The target was the Carrier domain-containing protein from Verrucomicrobiota: MTVKREQVLTIILETLHELGEDIASDELMNADEATRLFGARSPLDSINLVNFIAEVEERISDDFGIEIVLANQNAMSMTHSPFRRVSSCTDYVLTLIEQQKS

The starting antibody Fv, with heavy (H:) and light (L:) chains each numbered sequentially: VH: EVQLVESGPALVKPTQTLTLTCSFSGFSLSTEGTGVSWIRQPPGKALEWLALILYDDGDDYITYSSSLKTRLTISKDTSKSQVVLTMTNMDPVDTATYYCARSLTGEDSLGTYLDLWGRGTLVTVSS VL: QPVLTQPPSASGTPGQRVTISCSGSSSYFRYLEISWYQQVPGTAPKLLIYGNNKRPSGVPDRFSGSKSATSASLAISGLQSEDEADYYCAATFSVAPSPTVFGGGTKLTVL

The predicted pose of the binder on its target:
């Protein structure tokens, strides 16, 4: 089974849209690849981000049977975090899925 | 050498607004992952974190204690090497020693820690 | 907000090893990064441990930190009389800057 970037992006965006409904955030309900996940311009607070991470991990396990840990990244900085944007988070999740196959 | 010093009134009346200034030297708030936090400690009680201002690539990342968020404002004046905390609607339960401290992100993570603290300033809230 | 629980007190005799625990809700604890602070009465807190287990320059190697999925510990080996102080654990999320939560503190007595 080959996991495609589009499938991961769909999971991430659906998770953000559902969170947006729960907290009444139009920015999250309209999230796209450029949406920030943390930092000064993010619609997420730190609790929302952690809940999002946990939910994405769960959905990847449910949909693909693959266990990944997003919160275990090393060598992060404010400008090089995979959680900066939806696009970088999508690429990071895909990278972790590919590492599980080796 | 890195130093931080708190200043502000020793006595505040209930309902007044408290303004505290953290004057610092030996570091910059324009360095990535560097910031200042405010922490308070009521006499004989535990430490309570209040607010953070942290440099994030040309912007300030600001966050507050969730229980006190509506009463707190943190800002910086880079020309004076100062961080200012404002706390509205003071009450006798807010009597505490107030500290400012340098906040840093980790080497391998974005978790923050308080590596250097000011000596603290006691603020008493009484009529 | 996560809640951090510490024992209110601990004690030991000179030369002993003492541990101070810091625990929290298992649903969030695996996302936390822990730091430890020493506060001698009448003084400001001082950083002992950051990043779960790292010591800043100037902190003796007899202080060490560790963390599991549900708890963290500060260990003090070779206990000395000057170690008598209050000890606080603190947590933030590791993946983003976030509010800091302090534990209630542990008063360490050296007998």
């Amino acid at each position: 089974m080959t996991v495609k970037r589009e499938q991961v992006l769909t999971i991430i965006l659906e998770t953000l849209h559902e969170l947006g409904e729960d907290i009444a955030s139009d920015e999250l309900m309209n999230a796209d690849e450029a949406t920030r996940l943390f930092g000064a311009r993010s619609p997420l607070d730190s609790i929302n981000l952690v809940n999002f991470i946990a939910e994405v991990e769960e959905r990847i396990s449910d949909d693909f049977g693959i266990e990944i840990v997003l919160a275990n990244q090393n060598a992060m900085s404010m400008t090089h975090s995979p959680f900066r944007r939806v696009s970088s988070c999508t690429d990071y999740v895909l990278t972790l899925i590919e590492q599980q196959k080796s | 050498e890195v130093q931080l010093v708190e200043s502000g009134p020793a006595l505040v009346k209930p309902t007044q607004t408290l303004t505290l200034t953290c004057s610092f030297s030996g570091f910059s708030l324009s360095t990535e992952g560097t910031g200042v936090s405010w922490i308070r400690q009521p006499p004989g009680k535990a430490l309570e974190w209040l607010a953070l201002i942290l440099y994030d690539d040309g912007d300030d990342y600001i966050t507050y204690s969730s229980s006190l968020k509506t009463r707190l404002t943190i800002s910086k004046d880079t020309s004076k090497s100062q961080v200012v905390l404002t706390m509205t609607n003071m009450d006798p339960v807010d009597t505490a020693t107030y500290y400012c401290a340098r906040s840093l992100t980790g080497e391998d993570s974005l978790g923050t820690y308080l590596d250097l603290w000011g000596r603290g300033t006691l603020v008493t809230v009484s009529s | 907000q996560p809640v951090l629980t510490q024992p209110p007190s601990a004690s030991g005799t000179p030369g002993q090893r003492v541990t101070i625990s810091c625990s929290g809700s298992s649903s969030y604890f695996r996302y936390l990064e822990i730091s430890w602070y020493q506060q001698v009465p009448g003084t400001a807190p001082k950083l002992l441990i950051y990043g779960n287990n790292k010591r800043p320059s100037g902190v003796p190697d007899r202080f060490s930190g560790s963390k599991s999925a549900t708890s963290a510990s500060l260990a003090i080996s070779g206990l000395q009389s000057e170690d008598e102080a209050d000890y606080y654990c603190a947590a933030t999320f590791s993946v983003a800057p976030s509010p800091t939560v302090f534990g209630g503190g542990t008063k360490l007595t050296v007998l």

All structures and outcomes here were computed, and none was confirmed by experiment.

## Variant 1: H:61 and H:108

Engineered into the starting design, H:Y61->F + H:D108->N was predicted to preserve binding. In CDR-H2, H:F61 rested against target G39 as the tyrosine had, suggesting that this contact did not need the hydroxyl. In CDR-H3, H:108 exchanged a backbone hydrogen bond with target A75 for packing against N74. The starting design remained the current lead.

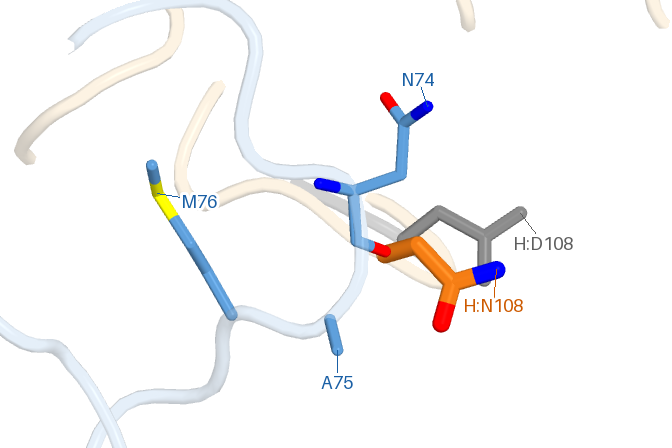
H:D108->N is shown with the old side chain in gray, the new one in orange, and target N74, A75 and M76 in blue. Dashes in these pictures mark polar contacts in a single prediction; the discussion ignores those that don't recur across predictions.

## Variant 2: H:54, H:59 and H:110

Modelling H:L54->W + H:D59->Y + H:L110->Y suggested far poorer binding. In the current lead, H:L54 of CDR-H2 touched target M78, H:D59 formed a salt bridge with target R41, and H:L110 of CDR-H3 lay against target F38, S77 and M78. The variant could not be placed reliably, so its contacts offered no explanation. Crowding by the new rings and loss of the charge were both possibilities.

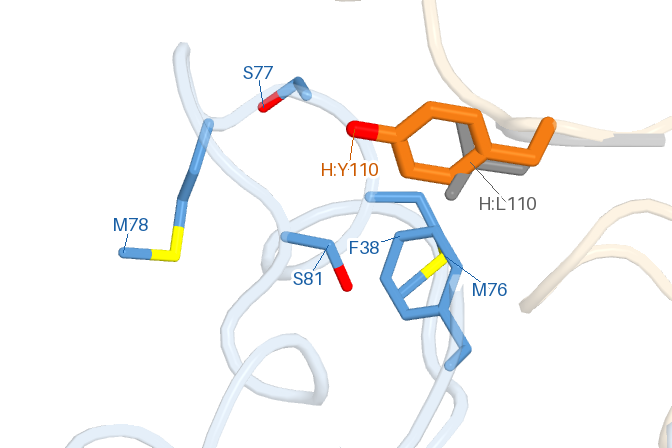
H:L110->Y is shown with target F38, S77 and M78.

## Variant 3: H:61 and L:31

By the model's reckoning, H:Y61->W + L:Y31->H was a much weaker binder than the current lead. The tryptophan kept target G39 and also reached F38 and M78. In CDR-L1, the histidine kept target V50 but lost A71 and the hydrogen bond to E57, while L:V95 came away from target F83. The shorter ring may have cost more than the tryptophan added, although neither edit was tested alone.

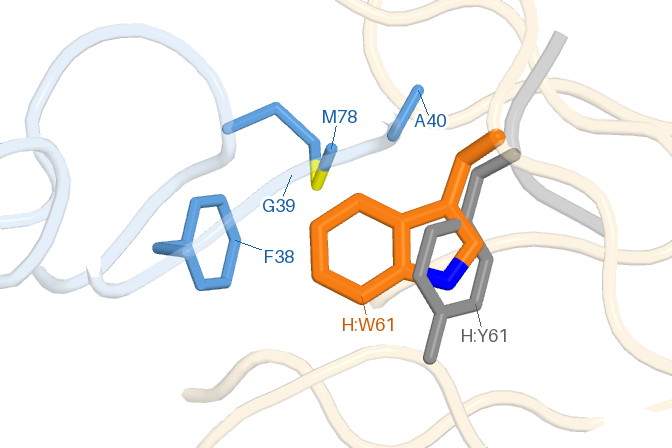
H:Y61->W is shown with target F38, G39, A40 and M78.

## Variant 4: H:110 and L:28

The predicted effect of H:L110->F + L:Y28->F on binding was detrimental. H:F110 left target F38, S77 and M78 for H80 and S81, and H:L54, H:D56 and L:P97 also lost M78. The ring apparently did not fit where the leucine had. In CDR-L1, L:F28 still covered target I47 and V50 but lacked the hydroxyl to bond with N51.

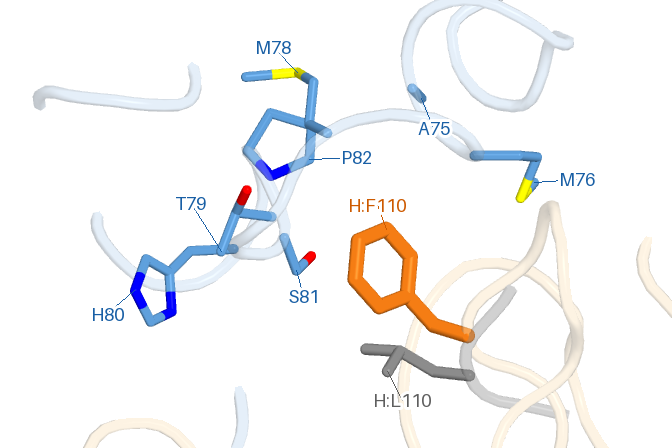
H:L110->F is shown with target M78, H80 and S81.

## Variant 5: H:32 and L:98

H:E32->D + L:S98->E was computed to be a worse binder. The shorter acid in CDR-H1 gave up packing against target M78 for a hydrogen bond to T79. In CDR-L3, L:E98 made a backbone hydrogen bond to target S46, which the serine had only grazed. These polar gains may not have repaid the lost methionine contact.

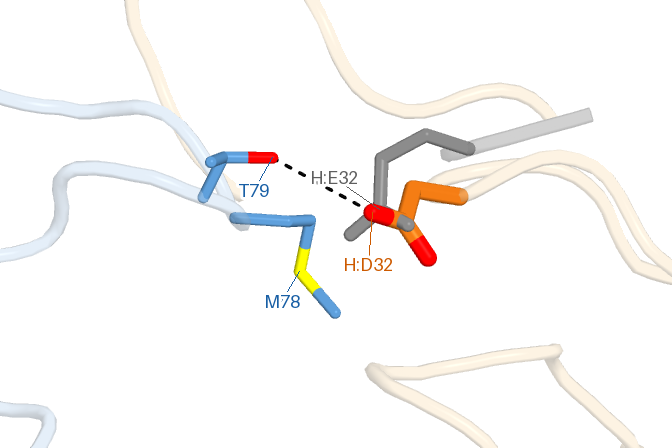
H:E32->D is shown with target M78 and T79.

## Variant 6: H:110 and L:32

Built into the current lead, H:L110->P + L:L32->Y tightened predicted binding. The proline kept only target M78 of the leucine's partners, and L:Y32 in CDR-L1 just reached target V50. Elsewhere, H:E32 gained a salt bridge with target R84, H:D59 met target A40, and L:Y31 met target I53. Proline restricts the backbone and may have held CDR-H3 in a helpful shape, though the tyrosine could also have contributed. Both edits were carried forward.

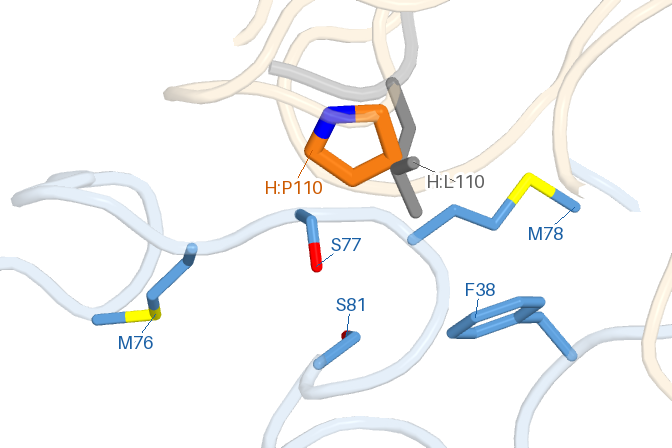
H:L110->P is shown with target F38, S77 and M78.

## Variant 7: H:105 and L:28

Modelling H:T105->M + L:Y28->Q pointed to much poorer binding. H:M105 in CDR-H3 pressed against target M78, which the threonine had hardly reached, but H:D56, H:P110 and L:P97 all lost that residue. The longer side chain seemed to displace the existing packing. L:Q28 kept target V50 without the tyrosine's hydrogen bond to N51.

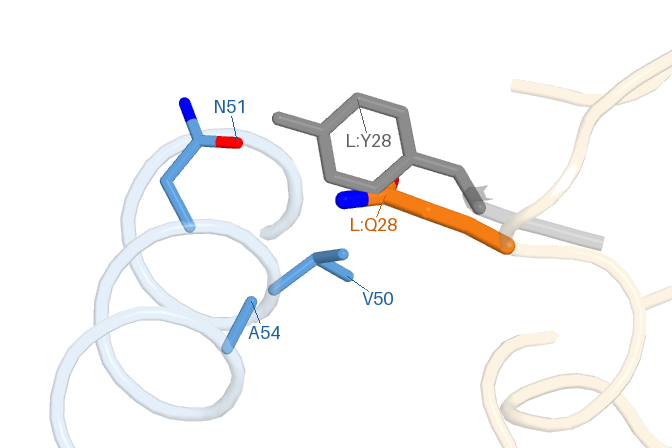
L:Y28->Q is shown with target V50, N51 and A54.

## Variant 8: H:59 and H:110

The model rated H:D59->E + H:P110->Y a far weaker binder than the current lead. H:E59 retained both target A40 and the salt bridge with R41. H:Y110, however, moved from target M78 to F38 and S81, and H:D56 and L:P97 lost M78 too. This echoed the phenylalanine in variant 4 and made the ring the likelier cause. A new salt bridge from H:D57 to target R84 did not rescue the variant.

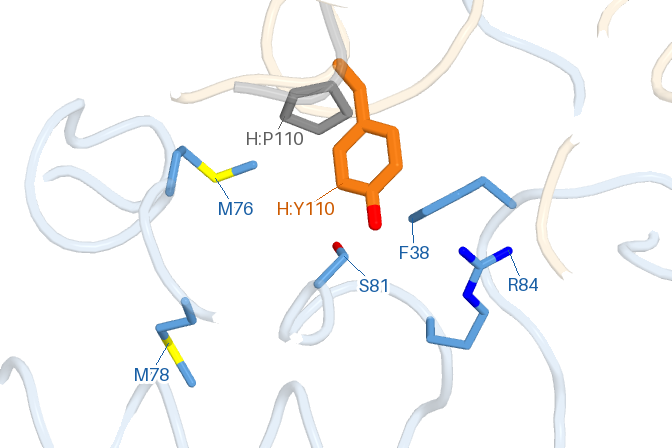
H:P110->Y is shown with target F38, M78, S81 and R84.

## Variant 9: H:110, L:97 and L:98

The computed effect of H:P110->V + L:P97->M + L:S98->R on binding was severely detrimental. Both prolines had touched target M78, with L:P97 in CDR-L3 also against F38, while L:S98 had only skimmed target S46. No dependable complex emerged, so the new contacts were unknown. Removing the prolines may have loosened both loops.

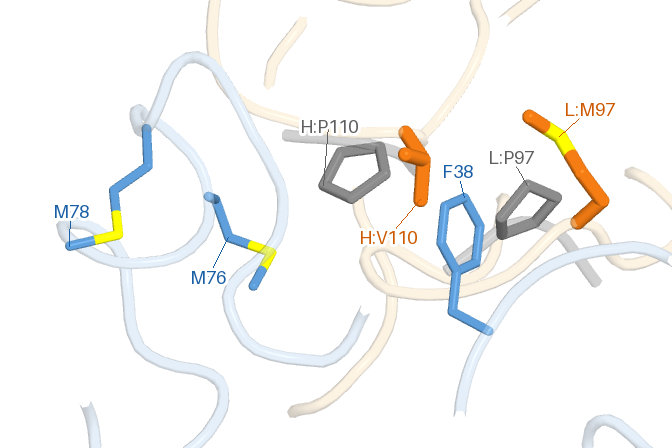
H:P110->V + L:P97->M is shown with target F38, M76 and M78.

## Variant 10: L:93 and L:95

L:F93->V + L:V95->I came out as a better predicted binder. In CDR-L3, L:V93 kept target V50 but released L49 and I53. The larger L:I95 took up both while holding target A71 and F83, and framework residue L:Q1 gained target I47. The edits looked complementary, with one making room for the other to fill this hydrophobic patch. Both joined the current lead.

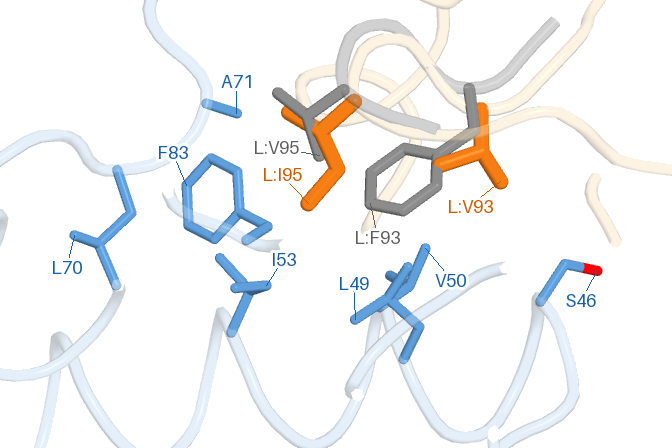
L:F93->V + L:V95->I is shown with target L49, V50, I53, A71 and F83.

## Variant 11: H:107, L:28 and L:94

Introduced into the current lead, H:E107->D + L:Y28->K + L:S94->A was predicted to tighten binding. L:K28 lay against target V50 and A54, as the tyrosine had by then, and added a hydrogen bond to N51. Lysine's long aliphatic stem and polar tip plausibly suited that helix face. H:107 in CDR-H3 stayed peripheral, though its neighbor H:D108 gained packing against target A75, and L:94 in CDR-L3 lost a faint touch on target A71. No edit was isolated, and all were carried forward.

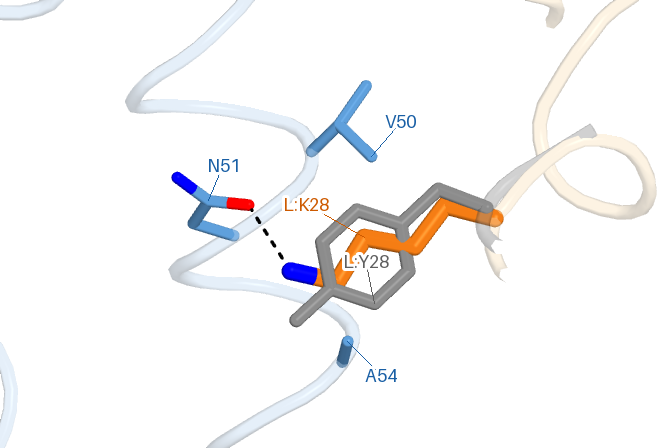
L:Y28->K is shown with target V50, N51 and A54.

## Variant 12: H:61 and L:99

Modelling H:Y61->S + L:P99->K suggested poorer binding. The serine lost the ring's packing against target G39 and only brushed A40. L:99 in CDR-L3 remained at the fringe of target S46, which L:V93 now contacted. The missing ring was the most visible loss, but replacing the proline could also have altered its loop.

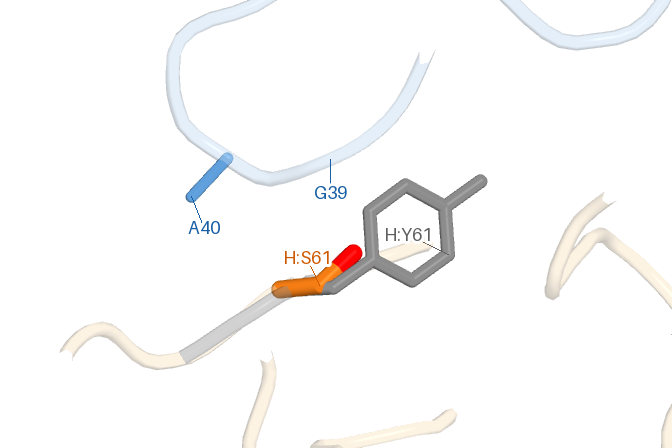
H:Y61->S is shown with target G39 and A40.

## Variant 13: H:105, L:28 and L:97

By the model's estimate, H:T105->A + L:K28->R + L:P97->A bound more weakly than the current lead. Arginine reproduced the lysine's contacts, which cast suspicion on the other edits. L:A97 lost target F38 and nearly all contact with M78. Although H:A105 settled against that methionine, H:L54 and H:D56 left it, and H:D108 lost its packing against target A75.

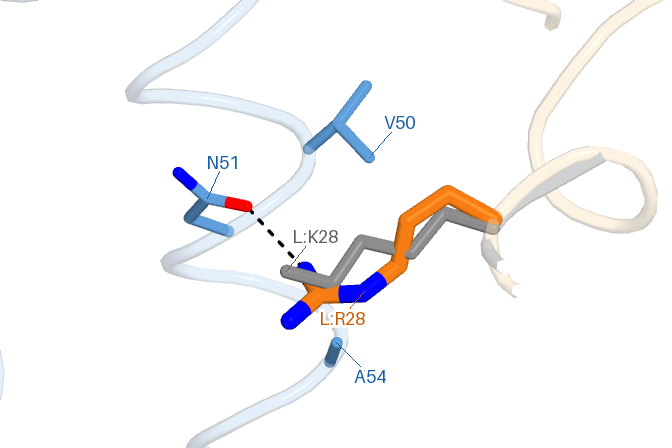
L:K28->R is shown with target V50, N51 and A54.

## Variant 14: H:33, H:56 and L:93

The modelled effect of H:G33->N + H:D56->S + L:V93->T on binding was strongly detrimental. H:N33 in CDR-H1 and H:S56 in CDR-H2 both touched target M78, but H:L54 no longer did. H:56 and H:E32 lost their salt bridges with target R84, and H:D57 switched from target R36 to R84. Disruption of this charged network was a plausible cause. L:T93 kept target V50, though it brought a hydroxyl to a nonpolar contact.

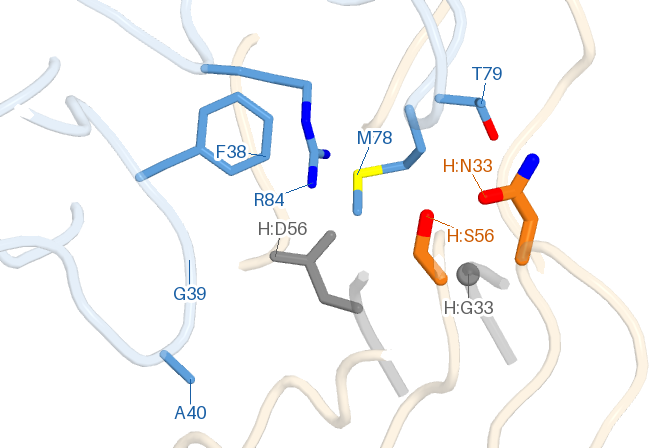
H:G33->N + H:D56->S is shown with target F38, M78, T79 and R84.

## Variant 15: H:107, H:108 and L:31

H:D107->E + H:D108->M + L:Y31->F was predicted to be a roughly neutral change. H:107 remained marginal, and H:M108 lost the backbone hydrogen bond with target M76, only grazing N74 and A75. L:F31 gave up target E57, kept V50, I53 and A54, and picked up A71 as L:I95 lost it. The ring at L:31 thus seemed more important than its hydroxyl. The edits were not kept.

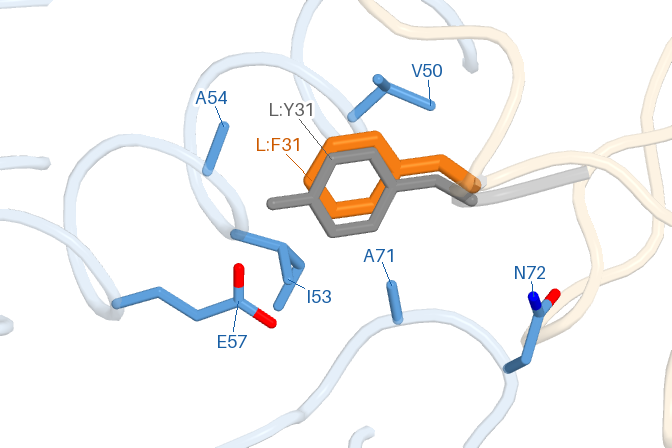
L:Y31->F is shown with target V50, I53, A54, E57 and A71.

## Variant 16: H:59, H:110 and L:28

Engineered into the current lead, H:D59->E + H:P110->E + L:K28->L greatly loosened predicted binding. H:E59 held target R41 but lost A40, and L:L28 held target V50 but lost A54 and the hydrogen bond to N51. H:E110 came off target M78, as did H:L54 and H:D56. A charged side chain probably suited that nonpolar spot poorly, though every edit gave something up.

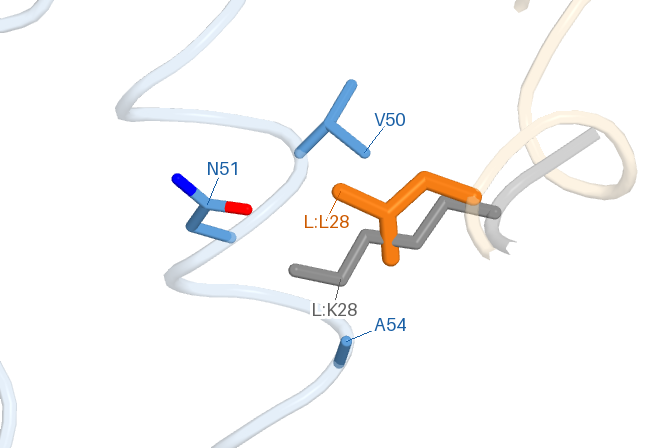
L:K28->L is shown with target V50, N51 and A54.

## The final design

Variant 11 was the best overall and was predicted to bind far better than the starting design, with a confidently modelled interface. It carried H:E107->D + H:L110->P + L:Y28->K + L:L32->Y + L:F93->V + L:S94->A + L:V95->I.

Its sequence was: VH: EVQLVESGPALVKPTQTLTLTCSFSGFSLSTEGTGVSWIRQPPGKALEWLALILYDDGDDYITYSSSLKTRLTISKDTSKSQVVLTMTNMDPVDTATYYCARSLTGDDSPGTYLDLWGRGTLVTVSS VL: QPVLTQPPSASGTPGQRVTISCSGSSSKFRYYEISWYQQVPGTAPKLLIYGNNKRPSGVPDRFSGSKSATSASLAISGLQSEDEADYYCAATVAIAPSPTVFGGGTKLTVL

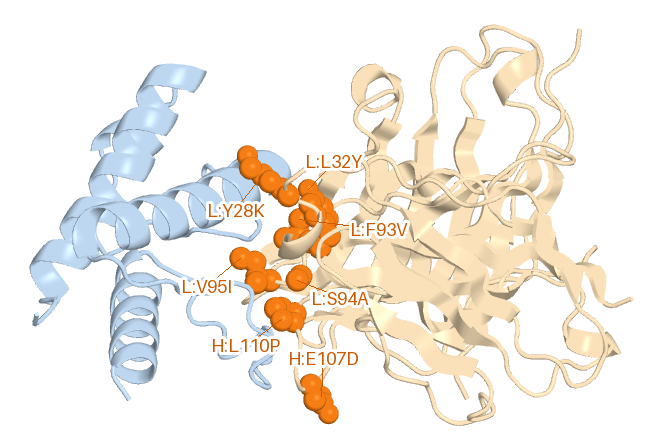
The final complex is shown with the target in pale blue, the binder in pale orange, and the side chains changed from the start as orange spheres.

## What the predictions favored

Every variant combined edits, so preferences at single positions were inferences. The clearest was for a close fit around target M78, supplied by H:L54, H:D56, H:P110 and L:P97, the last also covering target F38. Beside it, the predictions favored acids facing the target's arginines: H:E32 and H:D56 at R84, H:D57 at R36, and H:D59 at R41. Tyrosine or phenylalanine at H:61 served to cover target G39.

On the light chain, they favored branched aliphatic side chains, with L:V93 against target V50 and L:I95 against target L49, I53, A71 and F83. Tyrosine or phenylalanine at L:31, along with L:Y32, covered the target helix around V50. L:28 did best with lysine, which both lay along that helix and hydrogen bonded to target N51. H:107 and H:108 appeared tolerant of change.

The predictions argued against aromatic residues, valine or glutamate at H:110, and against replacing H:T105 or L:P97. Variants that removed the acid at H:56 or H:59, shortened H:E32, put serine at H:61 or put histidine at L:31 also fared poorly. Above all, new contacts with target M78 never paid off when H:L54 or H:D56 lost theirs.